A nanobody against a helical face of tRNA pseudouridine synthase A

The starting design was a nanobody that lay across a helix of tRNA pseudouridine synthase A from Clostridia, touching it with all three CDR loops. All structures and binding effects described here were computed, and none was measured. Residues are numbered sequentially along each chain, not by an antibody scheme.

Target sequence: MRYKITVEYFGKNYSGWQTQKNGIGIQHVLESALSELLAQPVMVVGSGRTDAGVHAMGQVAHFDAQTPIPPEKIAFAANTVLPEDIKIKSCEPAPPDFHAQYGAKRKTYLYKTYVSRSASPLRDSHYAQIIPPVDIEAMRRSAKALIGKHDFIAFSASGRTVKTTVREIYRLDITENGDEIYFEIEGNGFLYNMVRIIVGTLVYVGKGKLPESITEEMLASGSRVTGGKTFPPQGLYLKDVTYQ

Starting nanobody: QVQLVESGGGPVEAGGSLRLSCAASGRTFIPFAMAWFRQAPGKEREFLSVLFWFLGRTSIADSVKGRFTMSRDPAKITVYLQMNGLKPEDTAVYYCAARGPRSWGDNPDESLYDDWGQGTQVTVSS

Predicted starting complex, target first:
């Protein structure tokens, strides 16, 4: 039987979704816990990889298993043995042809920042710092060019092979709450480091270090080197993934 | 790479006890299964015990059953081998090893283990 799970994790102590040479991935922990719990090899397939240090509110994955244990009890039992920073929020049966990665229609990322000259120890595991001043309306104007279907190669890091670099961003909202700025980005899929590069580029626009037209220029040229730096992973959250 | 570090070895008199420890060094490590092996001088490496991490289940080789027990401390990501009633024939280098979920069961085959410690010497005198 195939199962669909939704997973929440705090990524600080992990090398991302997949295990890397320098650390353990979220996937490995889930596979190990579920394999032991269900007394069979369990492979967990995520909707997509999250980078080292990136968090998730609603990562989606699937696995196959043969077990008399009801799905809701699988999540409960796994959570009693999973580390404090990884929890299965739900487990439900899924059709045999459900695929967490290939069936995904939309993904939403949230990027959290705070604006301060001083570091904030209480927030630095969950947010990225922006040194003021920053012009949020300039960021909103620059972000408009990113909406829609484009070749996003300029907003990707090297080191992964993909079939295409064309993606579609449906929504990019920049909101404020006190000294905090939130970037919410919804699209059909994202390239390696793409959200973090977008946020870093927009922040450099907001700080006056890059022109507002830089987003249009990067889309046209395909050149990564003209953009802002890749923003830190601890501000990024995979918020949710939706299916048809 | 994960580095596993054994400790707690040393000289001990026959009939005595030792507790060996194995912890990961240098980075976050969450095992699936951890095992103890030993190698006496001039002999092949011998499986002693395996612990499956998330439920804490253990399996122990017949040769040391009743004398050795394996346990863990989840908070420290550490496994232990408690060795009681030690005999001169228990003199060996003791190794900690770890493996992923690719193989199920308590299979003693050392080739299934990907990560190994350097070993700790246990010497039992009469």

In CDR1, Ile30 rested on target Val29 and Phe32 on target Ser32 and Glu36, while Arg27 and Thr28 reached neighbouring loops. In CDR2, Phe54 covered target Ser32, Ala33 and Val81, and Phe52 and Leu55 leaned on Glu36, which also hydrogen-bonded to the binder's backbone at 54 and 55. Trp104 of CDR3 lay against target Ser35, Glu36 and Ala39.

The first variant combined p.Phe32Arg, p.Phe52Tyr and p.Gly56His and scored below the starting design. Both phenylalanines had lain against target Glu36, which Gly56 only grazed. The variant could not be placed reliably on the target, so its contacts were unknown, and no single change could be blamed.

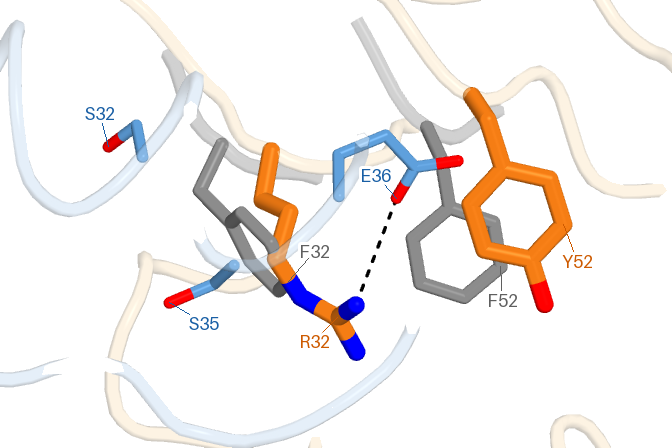
The changes p.Phe32Arg and p.Phe52Tyr beside target Ser32, Ser35 and Glu36, with old side chains gray, new ones orange and target residues blue. Each close-up shows one of several predicted models, with close polar atoms joined by dashes; only those that persist from model to model count as bonds in the text.

On its own, p.Phe54Asn was predicted to weaken binding. The ring had covered target Ser32, Ala33 and Val81, and with asparagine no dependable pose emerged. A small polar amide was probably a poor cover for this largely nonpolar patch.

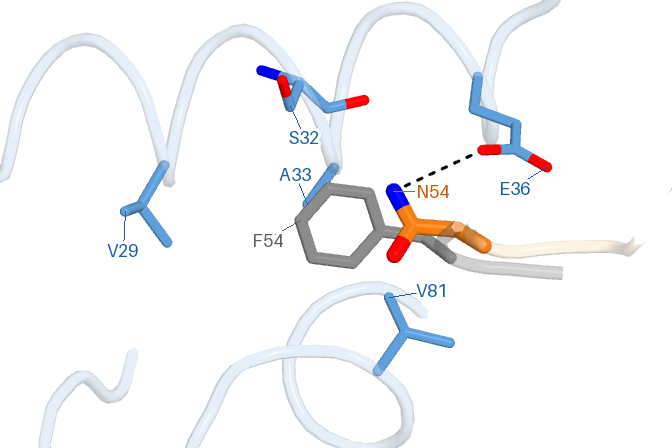
The change p.Phe54Asn near target Val29, Ser32, Ala33, Glu36 and Val81.

Next door in CDR2, p.Leu55Phe was predicted to strengthen binding and became the best design so far. Phenylalanine kept leucine's packing and backbone hydrogen bond with target Glu36 and also reached Leu37 and Val81, suggesting that the ring filled hydrophobic space that leucine had left open. Elsewhere, binder Phe32 met target Ser35, and Trp104 hydrogen-bonded to the backbone of target Ala39.

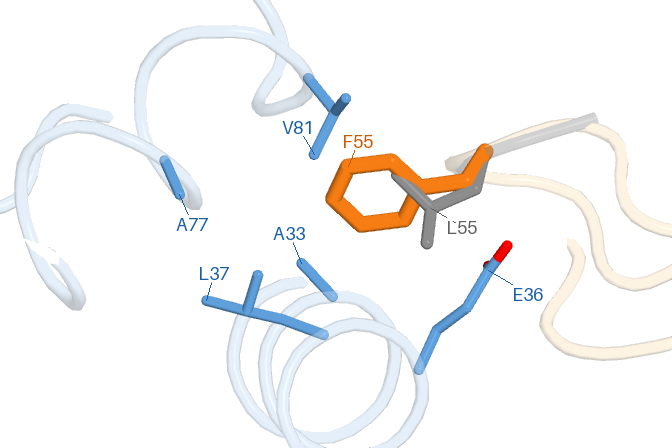
The change p.Leu55Phe with target Glu36, Leu37, Ala77 and Val81.

Pairing p.Arg27Ser with p.Pro101Tyr left predicted binding about unchanged, and neither was kept. In CDR3, tyrosine retained proline's contacts with target Glu31 and Ser32, reached His28 and hydrogen-bonded to Glu31. In CDR1, however, serine only brushed target Asn22, where arginine had lain along Asn22 and Gly23, and Trp104 lost its hydrogen bond. Gains and losses may have cancelled.

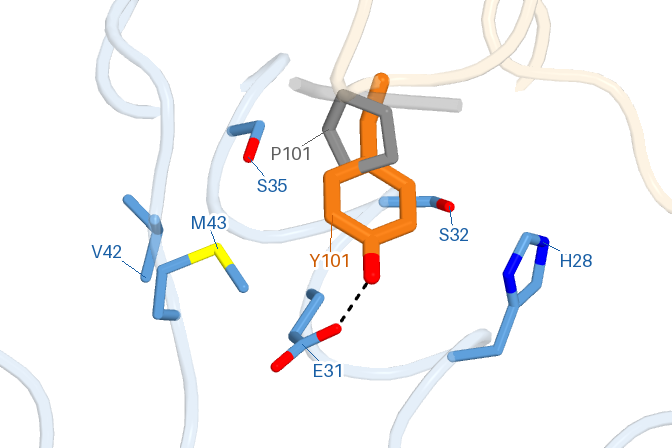
The change p.Pro101Tyr near target His28, Glu31 and Ser32.

A variant carrying p.Phe32Tyr and p.Phe55Asn scored far below the best design so far. Phe32 had spanned target Ser32, Ser35 and Glu36, Phe55 had reached Leu37 and Val81, and no credible complex was obtained without them. Losing hydrophobic cover at 55 was a plausible cause, although the added hydroxyl at 32 could have contributed.

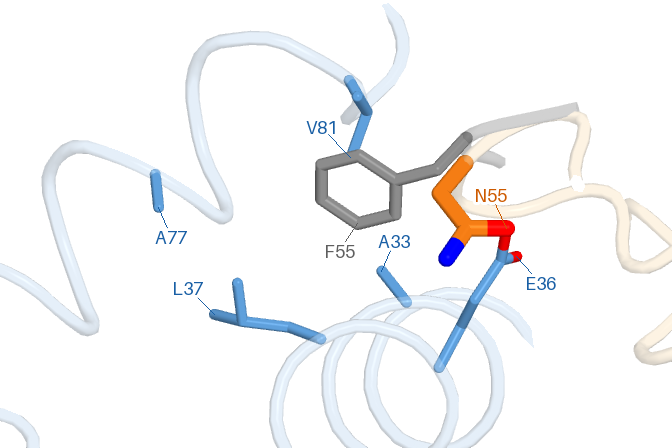
The change p.Phe55Asn, laid onto the earlier design's pose, near target Glu36, Leu37 and Val81.

Together, p.Thr28Leu, p.Phe29Arg and p.Arg99Leu were predicted to strengthen binding greatly, and all were carried forward. Phe29 in CDR1 had made no lasting contact, whereas arginine lay against target Asn13 and Ile24 and hydrogen-bonded to the Asn13 backbone. Its long stem and polar tip seemed suited to this mixed loop surface. Binder Ile30 also gained target Tyr14 and Ile24, and Arg27 gained Thr19, although Trp104 lost its hydrogen bond to Ala39. Neither new leucine touched the target steadily, but the credit could not be divided among the changes.

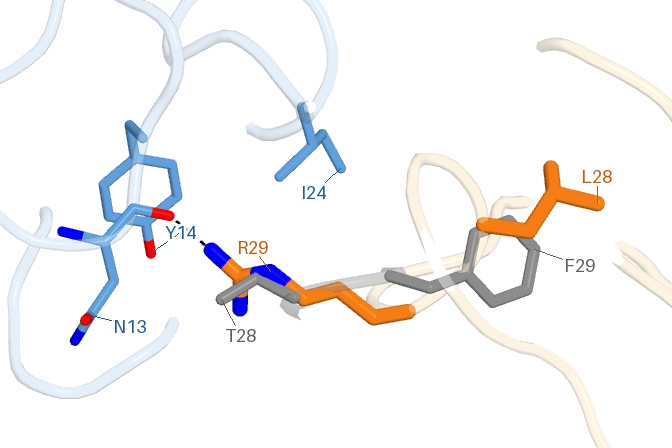
The changes p.Phe29Arg and p.Thr28Leu beside target Asn13, Tyr14 and Ile24.

With p.Gly100Ser and p.Pro108Ser added, the nanobody scored above its predecessor and became the best design so far. Neither CDR3 position held a steady target contact before or after. Nearby, binder Arg102 gained contact with target Glu31, while Pro101 left His28. The loop may have settled differently, but the contacts did not clearly explain the gain.

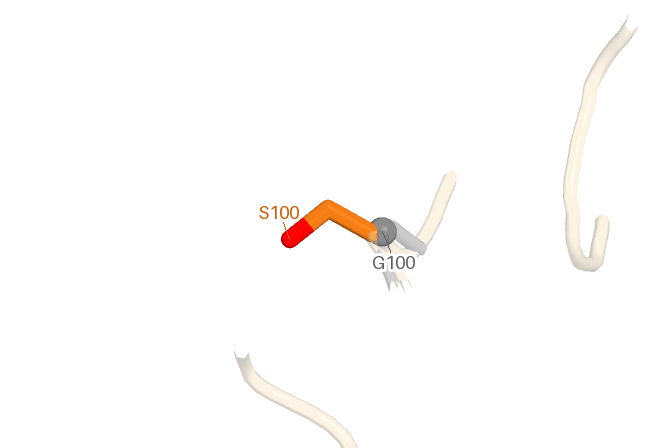
The change p.Gly100Ser, with no target residue close enough to be drawn.

Combining p.Phe52Met, p.Phe54Ile and p.Pro101Ile was predicted to weaken binding severely. The original residues had together covered target Val29, Glu31, Ser32, Ala33, Glu36 and Val81, and the variant found no trustworthy pose. All the replacements were hydrophobic, which suggested that shape mattered as well as nonpolar character.

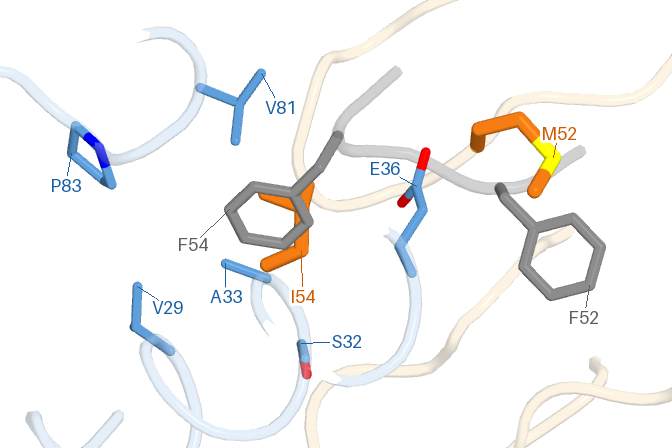
The changes p.Phe54Ile and p.Phe52Met near target Val29, Ala33, Glu36 and Val81.

The CDR2 change p.Arg57Lys scored level with the best design so far and was not adopted. Both positively charged side chains only skimmed target Glu36, so little seemed to rest on the choice. Binder Arg102 lost contact with target Met43 at no evident cost.

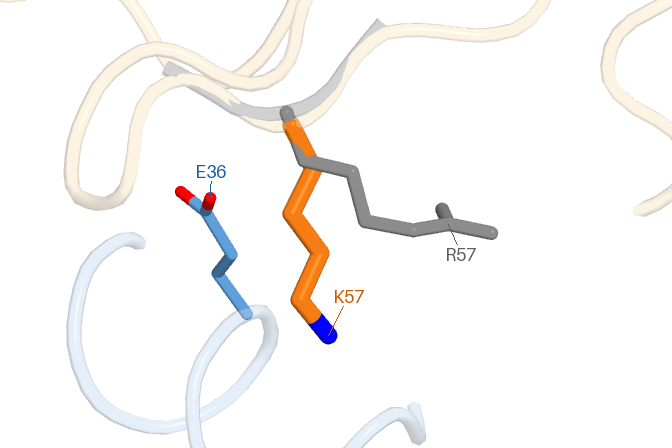
The change p.Arg57Lys beside target Glu36.

For p.Phe32Trp, p.Phe55Trp and p.Arg102Val together, predicted binding was far weaker, and the pose was left uncertain. Both phenylalanines had fitted against the target helix around Glu36, and Arg102 had touched target Met43 and formed a salt bridge with Glu31. Valine could not supply that charge, and the larger rings may have crowded the helix.

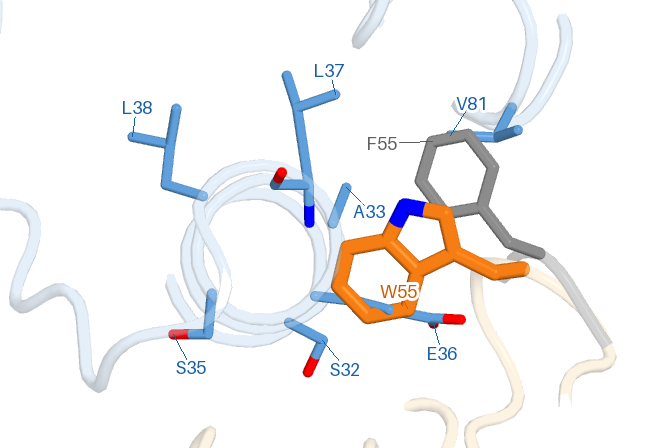
The change p.Phe55Trp, laid onto the earlier design's pose, near target Glu36, Leu37 and Val81.

When p.Phe55Trp was paired with p.Pro101Asn, the variant scored far below the best design so far. No reliable model showed what replaced the contacts of Phe55 with target Glu36, Leu37 and Val81, or of Pro101 with Glu31 and Ser32. Both variants with tryptophan at 55 had fared badly, hinting at a size limit, though that change was never isolated.

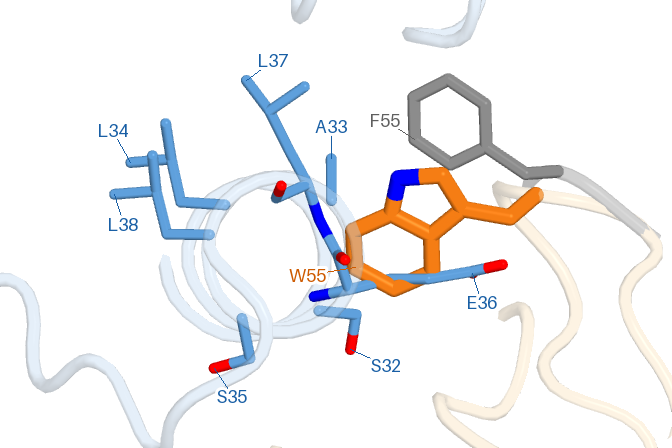
The change p.Phe55Trp, laid onto the earlier design's pose, among target Ala33, Ser35, Glu36 and Leu37.

By itself, p.Phe52Trp was predicted to weaken binding. Tryptophan lay on target Glu36 as phenylalanine had, gaining no new partner. Binder Pro101 regained target His28, but Arg102 lost its packing against Glu31 and Met43, so the extra bulk may have disturbed CDR3.

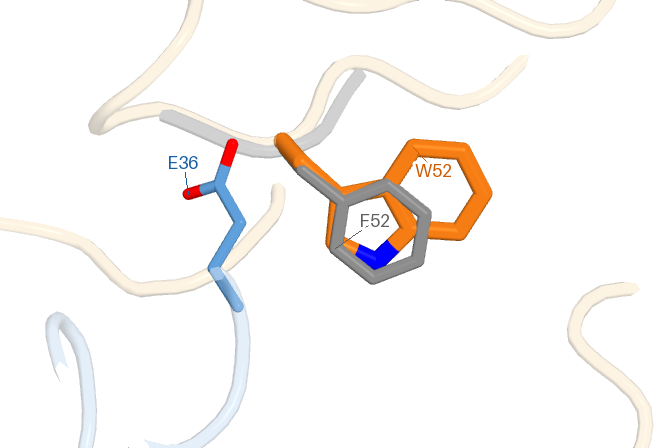
The change p.Phe52Trp beside target Glu36.

The single change p.Phe55Asp scored far below the best design so far and yielded no convincing complex. It removed the ring from target Leu37 and Val81 and put a negative charge near Glu36. Lost hydrophobic packing and charge repulsion were both likely penalties.

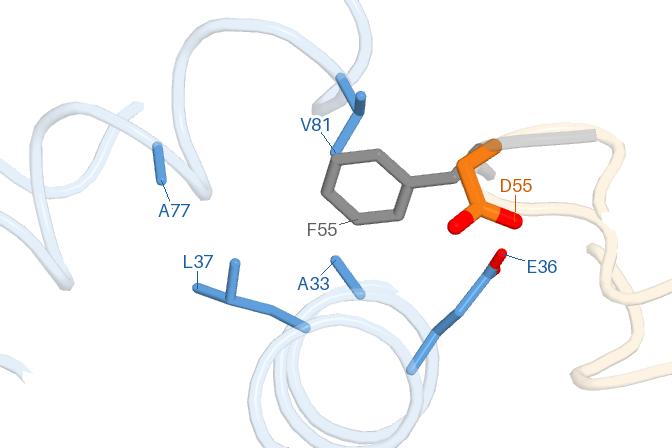
The change p.Phe55Asp, laid onto the earlier design's pose, near target Glu36, Leu37 and Val81.

Binding was predicted to weaken with p.Arg27Ala and p.Phe54Tyr. Tyrosine preserved the contacts of Phe54, while alanine kept target Gly23 but lost Thr19. CDR1 loosened further, as Arg29 left target Ile24 and Ile30 lost both Val29 and its backbone hydrogen bond to His28. The visible damage lay in CDR1, but either change could have caused it.

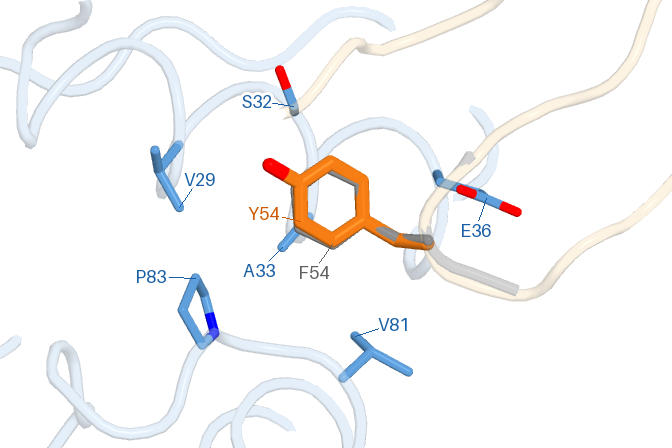
The change p.Phe54Tyr near target Val29, Ser32, Ala33, Glu36 and Val81.

A variant with p.Arg29Phe, p.Phe54Leu and p.Asn107Asp scored below the best design so far. Phenylalanine at 29 gave up the hydrogen bond to target Asn13 and scarcely reached Ile24. Leucine at 54 kept target Ser32, Ala33 and Val81 but lost Val29 and the backbone hydrogen bond to Glu36. Position 107 in CDR3 still made no lasting contact. Binder Arg27 also left target Thr19, and a new salt bridge from Arg57 to target Glu36 apparently did not offset the losses.

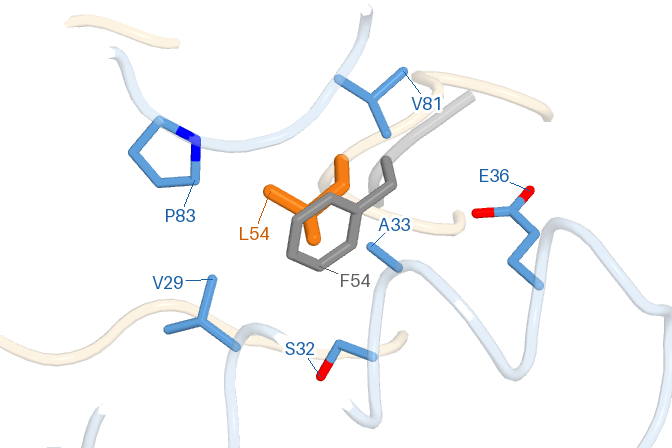
The change p.Phe54Leu near target Val29, Ser32, Ala33, Glu36 and Val81.

The best design overall carried p.Thr28Leu, p.Phe29Arg, p.Leu55Phe, p.Arg99Leu, p.Gly100Ser and p.Pro108Ser. It scored far above the starting design, and its interface was modelled with confidence.

Final nanobody: QVQLVESGGGPVEAGGSLRLSCAASGRLRIPFAMAWFRQAPGKEREFLSVLFWFFGRTSIADSVKGRFTMSRDPAKITVYLQMNGLKPEDTAVYYCAALSPRSWGDNSDESLYDDWGQGTQVTVSS

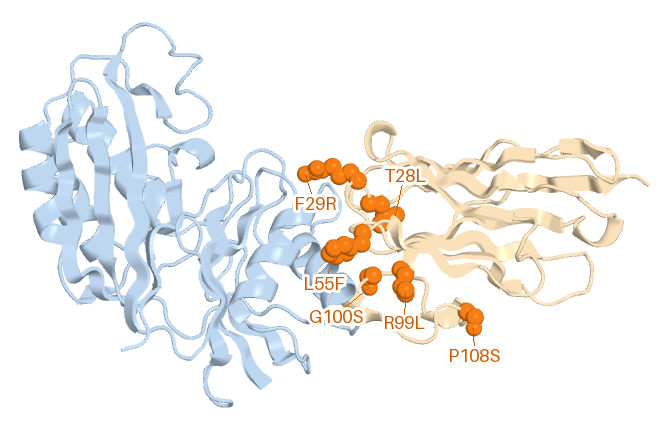
The whole final complex, with the target pale blue, the binder pale orange and side chains that differ from the start as orange spheres.

For this target, the predictions favored a cluster of phenylalanines at binder positions 32, 52, 54 and 55 around target Glu36, with 54 and 55 covering the hydrophobic patch of Val29, Ala33, Leu37 and Val81 and keeping their backbone hydrogen bonds to Glu36. The evidence was firmest at 52, 54 and 55, since 32 never changed alone. At the edges, the best model used arginines at 27 and 29 against target Thr19, Gly23, Asn13 and Ile24, and at 102 opposite Glu31, although none was tested singly. Binder Ile30, Pro101 and Trp104 completed the packing along the helix. The predictions argued against a small polar residue at 54, an acidic one at 55, and enlarging the ring to tryptophan at 52 or, less certainly, at 55.